Biochemist: What is the target, and where does the binder sit?

Structural biologist: It is an HTH cro/C1-type domain-containing protein. The binder, a nanobody, is modelled against a patch of helices and loops that mixes charged and hydrophobic side chains.

Biochemist: Here is the target sequence: MKNRLEALRKERGLKQEDLAKALEVSRQTIGSLENGRYNPSIQLAFRIARYFEMPIEDIFIYEEEEK

And the starting nanobody: QLQLVESGGGLVQPGGSLRLSCEASGFTYSYLSTYWYRQAPGKQRELVAFITRDDGIHYADSVKGRFTISRDNAKNTVYLQMNSLRPEDTAIYYCAKFVYEYGRTVPYWGKGTPVTVSS

Co-folded model of the target and the binder:
């Protein structure tokens, strides 16, 4: 799933480790989320949206796959 | 309009303490997360600490255990208590908030308060 997580983190000058601590997840989890290899649980997605103080759908971009 | 004003900087000896203040004006955004950054001459601005609207707190490793961030909601002010100061802490300190508007994040920065740690 495409997302804006890396850009949002860098805008604030945060290392992956800083964001991981804030969200109480591993640094590897942040890396996997940013690369799109891992889709967060719905609860984690909401916690991320709450952290960045913006709508969840403006962080995680849902696009249906082609037929 | 969100405006941020830092204060409390100055000259201090190594091992000393300072308390920085970040006062927000503007009704809509004063409660949002507040970040402290610092920038030494010739270096990139770096994160120092932040406090979220839900009172979640984070410190950069270089200041953990020495600095304390806190909030006074009645005064719309976030404080950075800096203890055990070192010459490496010399920088201009800035507070910032990031506001999501019109599909993008808009940064609001204070003008900075200088801190010098020197013998």
């Amino acid at each position: 799933m495409k997302n804006r997580l890396e850009a949002l983190r860098k805008e604030r000058g945060l290392k992956q480790e800083d964001l991981a601590k804030a969200l109480e997840v591993s640094r590897q989890t942040i890396g996997s989320l940013e690369n799109g290899r891992y889709n967060p649980s719905i609860q984690l997605a909401f916690r991320i949206a709450r952290y960045f103080e913006m709508p969840i759908e403006d962080i995680f971009i849902y696009e249906e796959e082609e037929k | 309009q969100l405006q941020l004003v830092e204060s409390g900087g100055g000259l201090v000896q190594p091992g000393g303490s300072l308390r920085l203040s970040c006062e927000a004006s503007g009704f809509t955004y004063s409660y949002l997360s507040t970040y402290w950054y610092r920038q030494a001459p010739g270096k990139q601005r770096e994160l120092v600490a932040f406090i979220t609207r839900d009172d979640g707190i984070h410190y950069a490793d270089s200041v953990k255990g020495r600095f304390t961030i806190s909030r006074d909601n009645a005064k719309n002010t976030v404080y950075l208590q800096m203890n055990s100061l070192r010459p490496e802490d010399t920088a201009i300190y800035y507070c910032a908030k990031f506001v999501y508007e019109y599909g993008r994040t808009v940064p609001y920065w204070g003008k900075g308060t200088p801190v010098t740690v020197s013998s």

How is each mutation judged?

Structural biologist: Structures and outcomes alike come from computational prediction, with nothing measured in a lab. Each variant is compared with the baseline, the best design so far. Numbering is sequential along each chain, without an antibody scheme.

Biochemist: Is this binder improved by p.Gly56Ile, in CDR2?

Structural biologist: It appears so in the prediction, and this becomes the baseline. Glycine makes no stable contact, whereas isoleucine rests against target Ala22, probably adding hydrophobic burial.

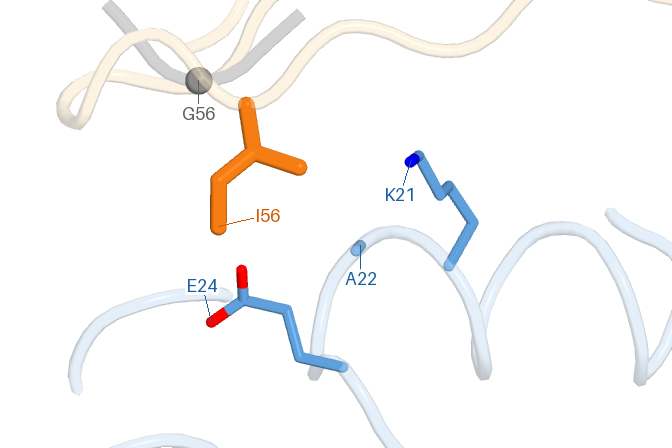
The p.Gly56Ile mutation near target Lys21, Ala22 and Glu24, with old side chains gray, new ones orange and target residues blue. Only one of the repeated predictions is pictured each time, with dashes for its possible hydrogen bonds; only those that persist from model to model count as bonds in the text.

Biochemist: Does p.Tyr31Lys, in CDR1, weaken or strengthen the association?

Structural biologist: It is predicted to strengthen it, and is carried forward. Both residues only graze target Glu53. A positive charge may suit that acidic neighbour, but the contacts don't explain the gain.

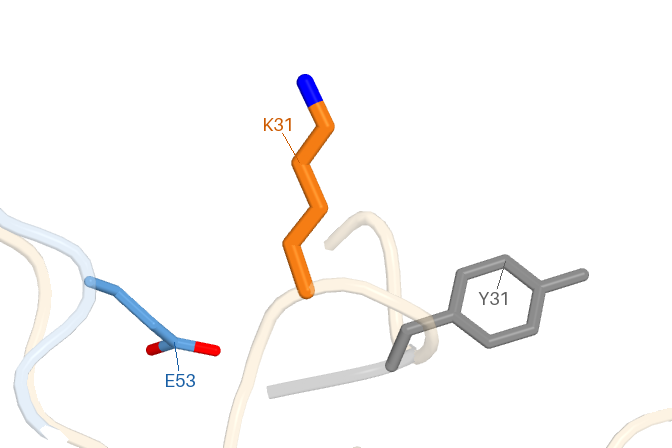
The p.Tyr31Lys mutation near target Glu53, with the old binder overlaid on the new pose.

Biochemist: Any binding benefit from p.Tyr35Arg, in the framework?

Structural biologist: None; it's a large predicted liability. Tyrosine hydrogen-bonds to target Arg12 and Tyr51 and lies against Arg12 and Leu14. Arginine keeps the Tyr51 bond but loses the Arg12 bond and Leu14 contact, and its charge probably repels Arg12.

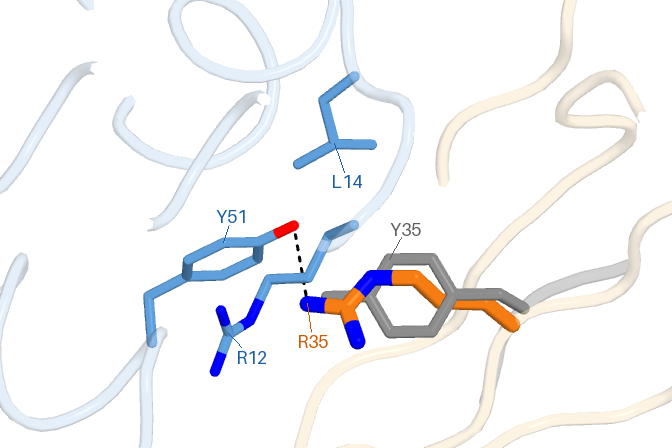
The p.Tyr35Arg mutation beside target Arg12, Leu14 and Tyr51.

Biochemist: Is the binder improved by p.Ile56Ser?

Structural biologist: It appears not; predicted binding worsens sharply. In this baseline isoleucine touches target Ala22 and Glu24. Small, polar serine holds neither, suggesting that this spot needs nonpolar bulk.

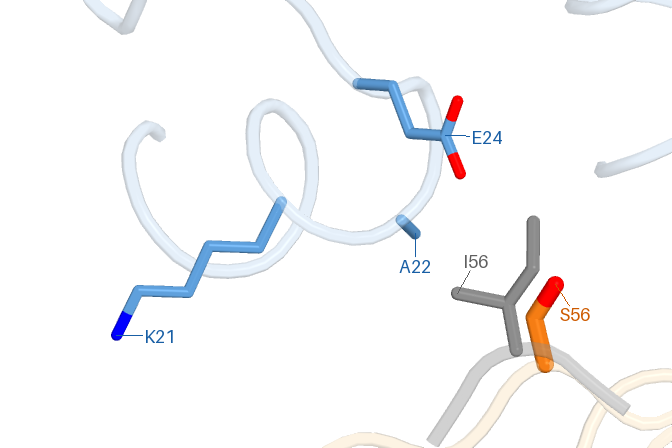
The p.Ile56Ser mutation beside target Lys21, Ala22 and Glu24.

Biochemist: Does p.Arg53Trp, in CDR2, weaken or strengthen binding?

Structural biologist: It greatly weakens it in the model. Arginine lies along target Arg50, despite their like charges, and forms a salt bridge with target Glu53. Tryptophan merely leans on Glu53, so losing the polar interaction may be the cost.

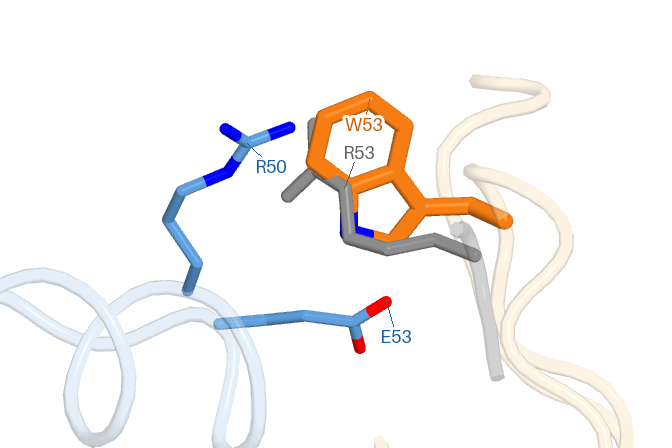
The p.Arg53Trp mutation beside target Arg50 and Glu53.

Biochemist: Any benefit from p.Thr52Leu, next door?

Structural biologist: None; computed binding is far worse. Both residues contact target Tyr51, but with leucine, binder Tyr35 and Phe50 lose touch with target Leu14. The larger side chain may unsettle its neighbours.

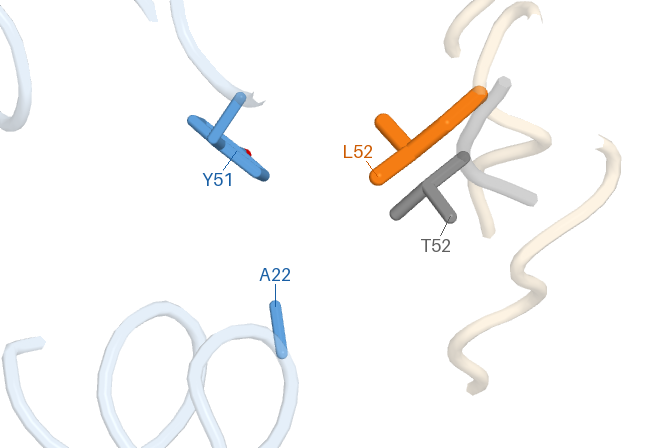
The p.Thr52Leu mutation beside target Ala22 and Tyr51.

Biochemist: Is the binder improved by p.Tyr100Arg, in CDR3?

Structural biologist: Apparently not; predicted binding falls steeply. Tyrosine covers target Met54, Pro55 and Asp58 and hydrogen-bonds to that aspartate. Arginine retains only Met54, without the salt bridge to Asp58 one might expect.

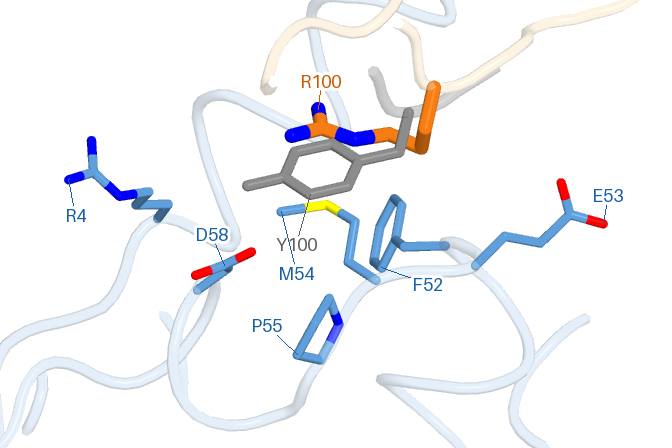
The p.Tyr100Arg mutation among target residues including Met54, Pro55 and Asp58.

Biochemist: Does p.Phe98Ile, also in CDR3, weaken or strengthen the association?

Structural biologist: It is expected to weaken it greatly. Both residues touch target Arg12, but an aromatic ring can make a cation–π interaction with arginine, which may be what isoleucine lacks.

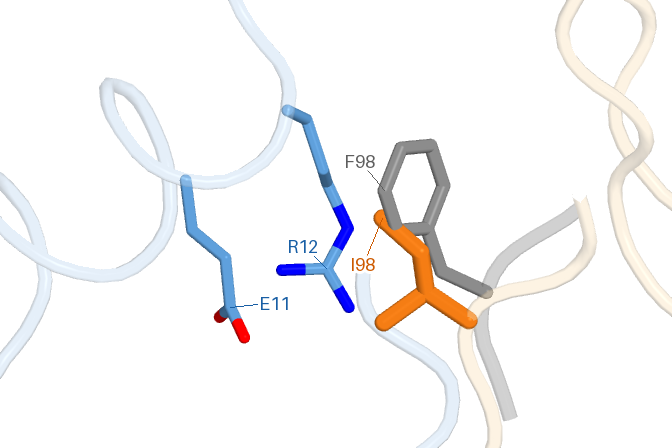
The p.Phe98Ile mutation beside target Glu11 and Arg12.

Biochemist: Any binding benefit from p.Lys31His?

Structural biologist: No predicted benefit, no harm, so lysine stays. Histidine likewise just brushes target Glu53. Since it is mostly neutral, charge alone seems unlikely to explain lysine's advantage over tyrosine.

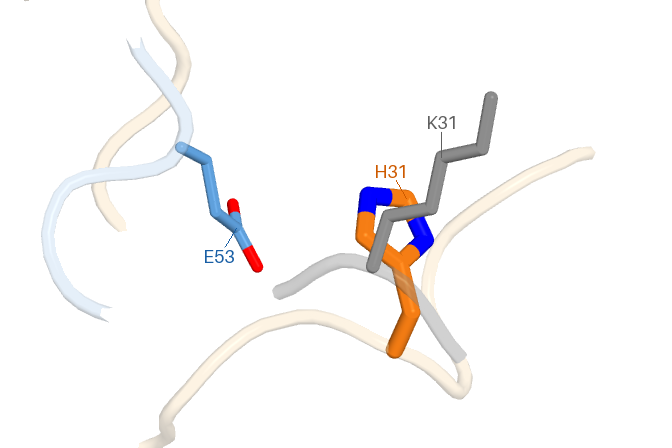
The p.Lys31His mutation near target Glu53.

Biochemist: Is the binder improved by p.His58Val, in CDR2?

Structural biologist: The prediction says so, and this becomes the baseline. Valine gives up histidine's hydrogen bond to target Asp18, still touches Asp18 and Lys21, and adds Ala22. A compact nonpolar fit seems to outweigh that bond.

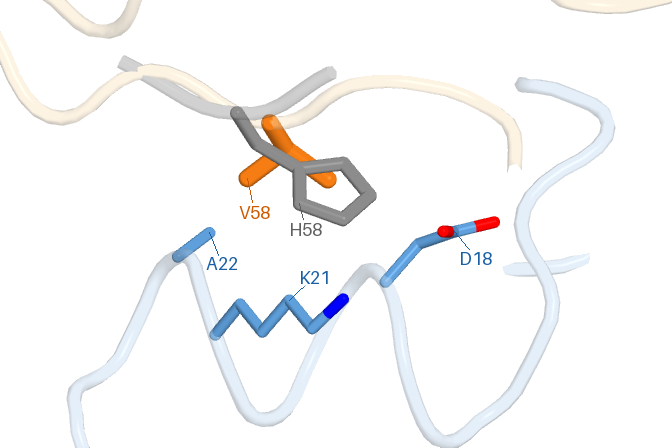
The p.His58Val mutation beside target Asp18, Lys21 and Ala22.

Biochemist: Does p.Ile56Tyr weaken or strengthen binding?

Structural biologist: It severely weakens modelled binding. Tyrosine keeps the contact with target Glu24 and adds a hydrogen bond to it, but leaves Ala22. As with glycine and serine, failing to cover that alanine looks costly.

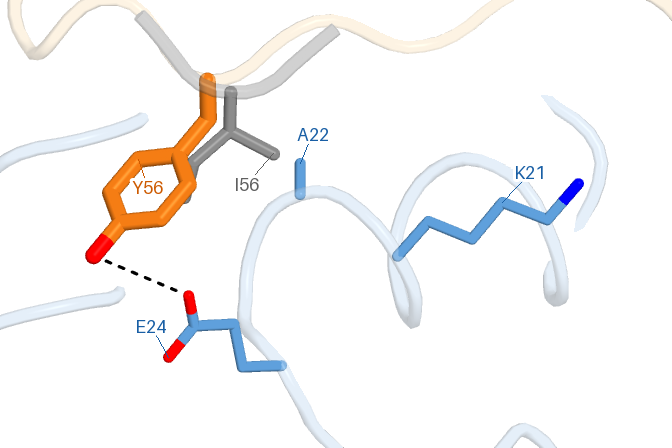
The p.Ile56Tyr mutation beside target Lys21, Ala22 and Glu24.

Biochemist: Any benefit from p.Phe98Gln?

Structural biologist: None; it's a predicted liability. Glutamine still meets target Arg12, and binder Tyr35 gains a hydrogen bond to that arginine, but this apparently cannot replace the ring.

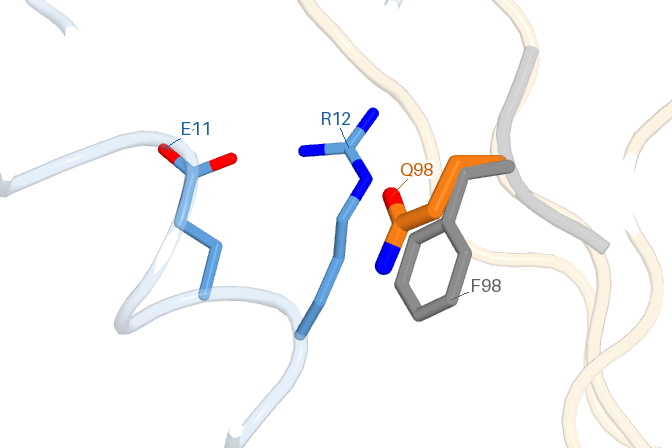
The p.Phe98Gln mutation beside target Glu11 and Arg12.

Biochemist: With binder Val58 in place, is the design improved by p.Thr52Leu?

Structural biologist: It appears not; predicted binding is again far worse. Leucine preserves the contact with target Tyr51, but binder Leu32 parts from target Glu53, and binder Arg53 no longer rests on target Arg50. Extra bulk again seems to disturb the surroundings.

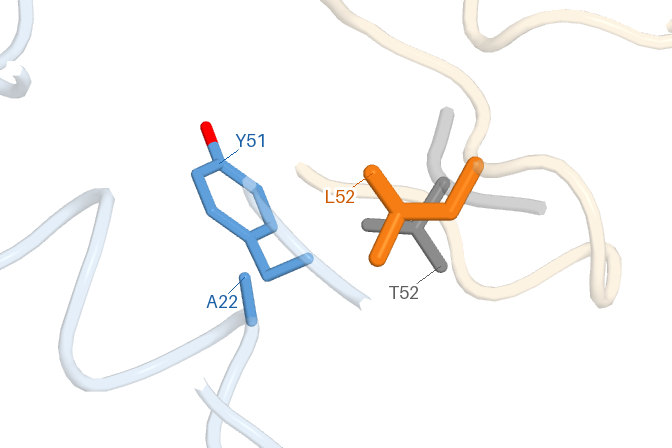
The p.Thr52Leu mutation near target Ala22 and Tyr51.

Biochemist: Does p.Arg53Asn weaken or strengthen the association?

Structural biologist: Neither, by prediction, so arginine stays. Asparagine replaces the salt bridge with hydrogen bonds to target Glu53 and the backbone of target Arg50, and removes the like-charge pairing. Set beside tryptophan, this suggests that polar bonding matters here more than charge.

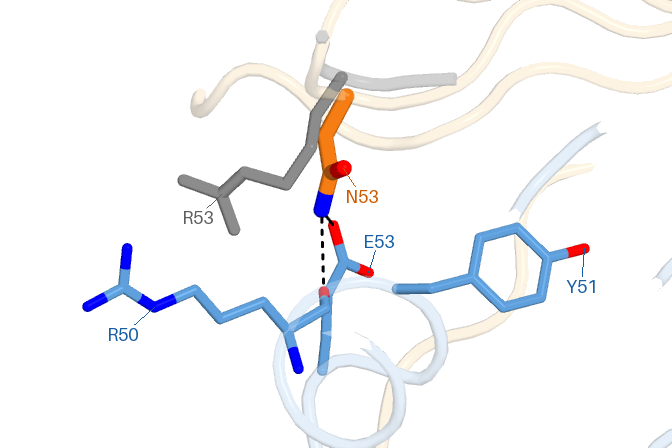
The p.Arg53Asn mutation beside target Arg50, Tyr51 and Glu53.

Biochemist: Any binding benefit from p.Asp55Gly, in CDR2?

Structural biologist: Neither benefit nor harm is predicted, and aspartate is kept. Neither residue makes lasting contact with the target, which probably explains the tolerance.

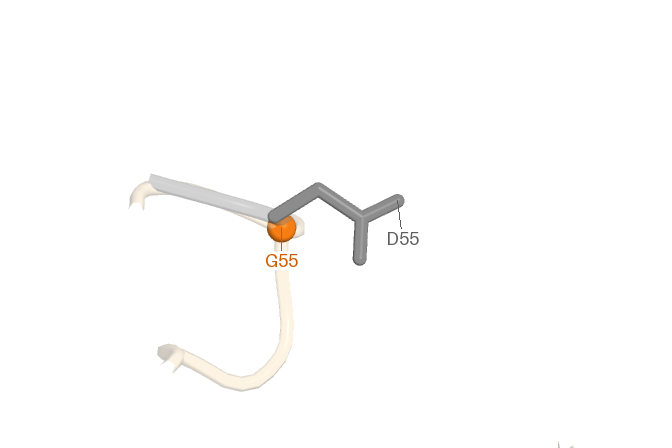
The p.Asp55Gly mutation, with no target residue close enough to draw.

Biochemist: Is the binder improved by p.Phe98Glu?

Structural biologist: It appears not; computed binding drops sharply. Like phenylalanine, glutamate touches target Arg12, but it forms no salt bridge and sits near target Glu11. Repulsion probably compounds the loss of the ring.

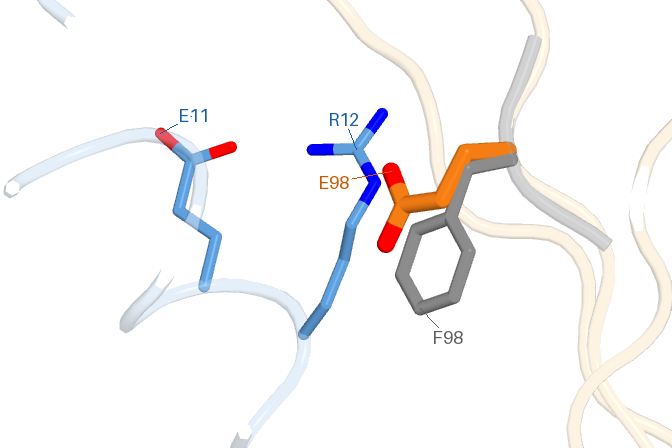
The p.Phe98Glu mutation beside target Glu11 and Arg12.

Biochemist: Does the opposite charge, p.Phe98Lys, weaken or strengthen binding?

Structural biologist: It is predicted to weaken it greatly. This variant cannot be placed reliably, so its contacts are unknown. Repulsion from target Arg12, where the ring rests in the baseline, is only a guess.

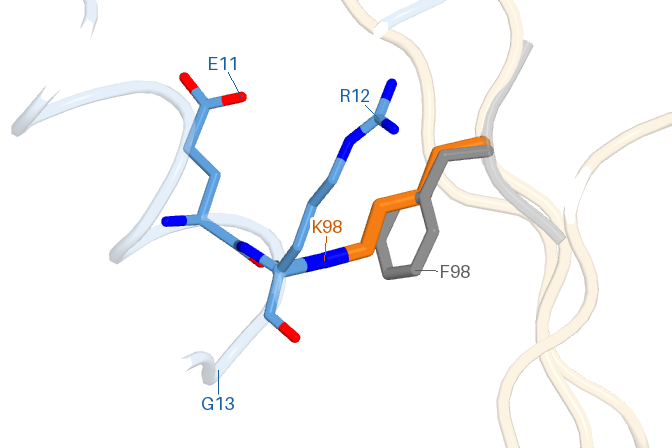
The p.Phe98Lys mutation with target Glu11, Arg12 and Gly13.

Biochemist: Any benefit from p.Tyr100Arg on the current baseline?

Structural biologist: None; it remains a predicted liability. Arginine keeps target Met54, loses tyrosine's contacts with Pro55 and Asp58, and now approaches target Arg4, which may repel it.

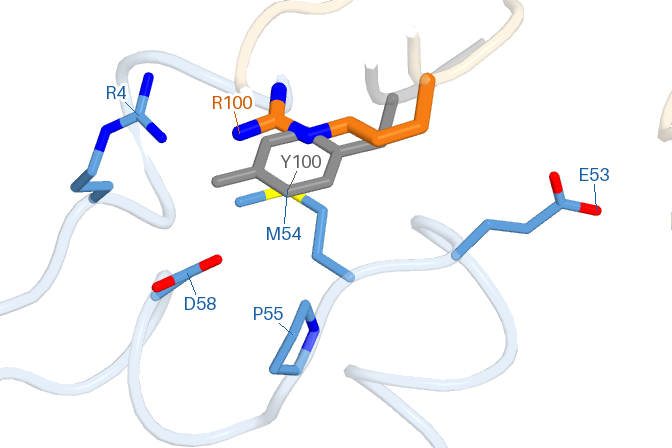
The p.Tyr100Arg mutation among target Arg4, Glu53, Met54, Pro55 and Asp58.

Biochemist: Which design comes out best overall?

Structural biologist: The one combining p.Tyr31Lys, p.Gly56Ile and p.His58Val. It is predicted to bind far better than the start, with a confidently modelled interface.

Its sequence is: QLQLVESGGGLVQPGGSLRLSCEASGFTYSKLSTYWYRQAPGKQRELVAFITRDDIIVYADSVKGRFTISRDNAKNTVYLQMNSLRPEDTAIYYCAKFVYEYGRTVPYWGKGTPVTVSS

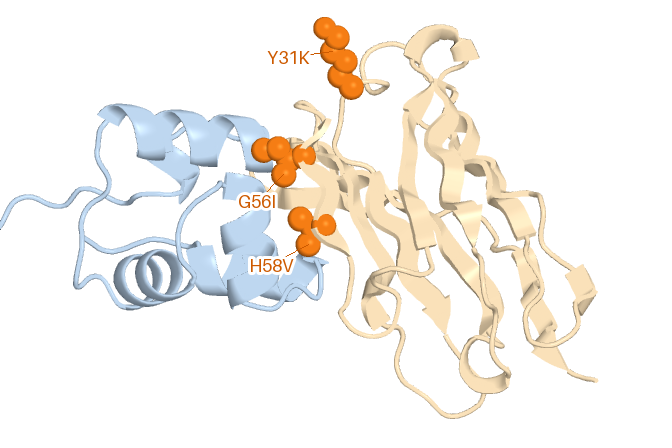
The final complex, with the target pale blue, the binder pale orange and side chains that differ from the start as orange spheres.

Biochemist: So what does this target want from a binder?

Structural biologist: The predictions favor aromatics at three binder positions: Tyr35 and Phe98 against target Arg12, and Tyr100 across target Met54, Pro55 and Asp58. In CDR2, they favor branched nonpolar Ile56 and Val58 around target Ala22, small Thr52 against target Tyr51, and arginine or asparagine at position 53 to bond with target Glu53. Binder position 31 accepts lysine or histidine, and 55 aspartate or glycine. Binder Tyr37, Leu47, Phe50 and Asp54 also make contacts, though no variant probes them.

The predictions argue against replacing those three aromatics, even with a charge that looks complementary, since both Arg12 and Asp58 on the target have oppositely charged residues nearby. They also disfavor leucine at binder position 52, tryptophan at 53, and side chains at 56 that leave target Ala22 uncovered.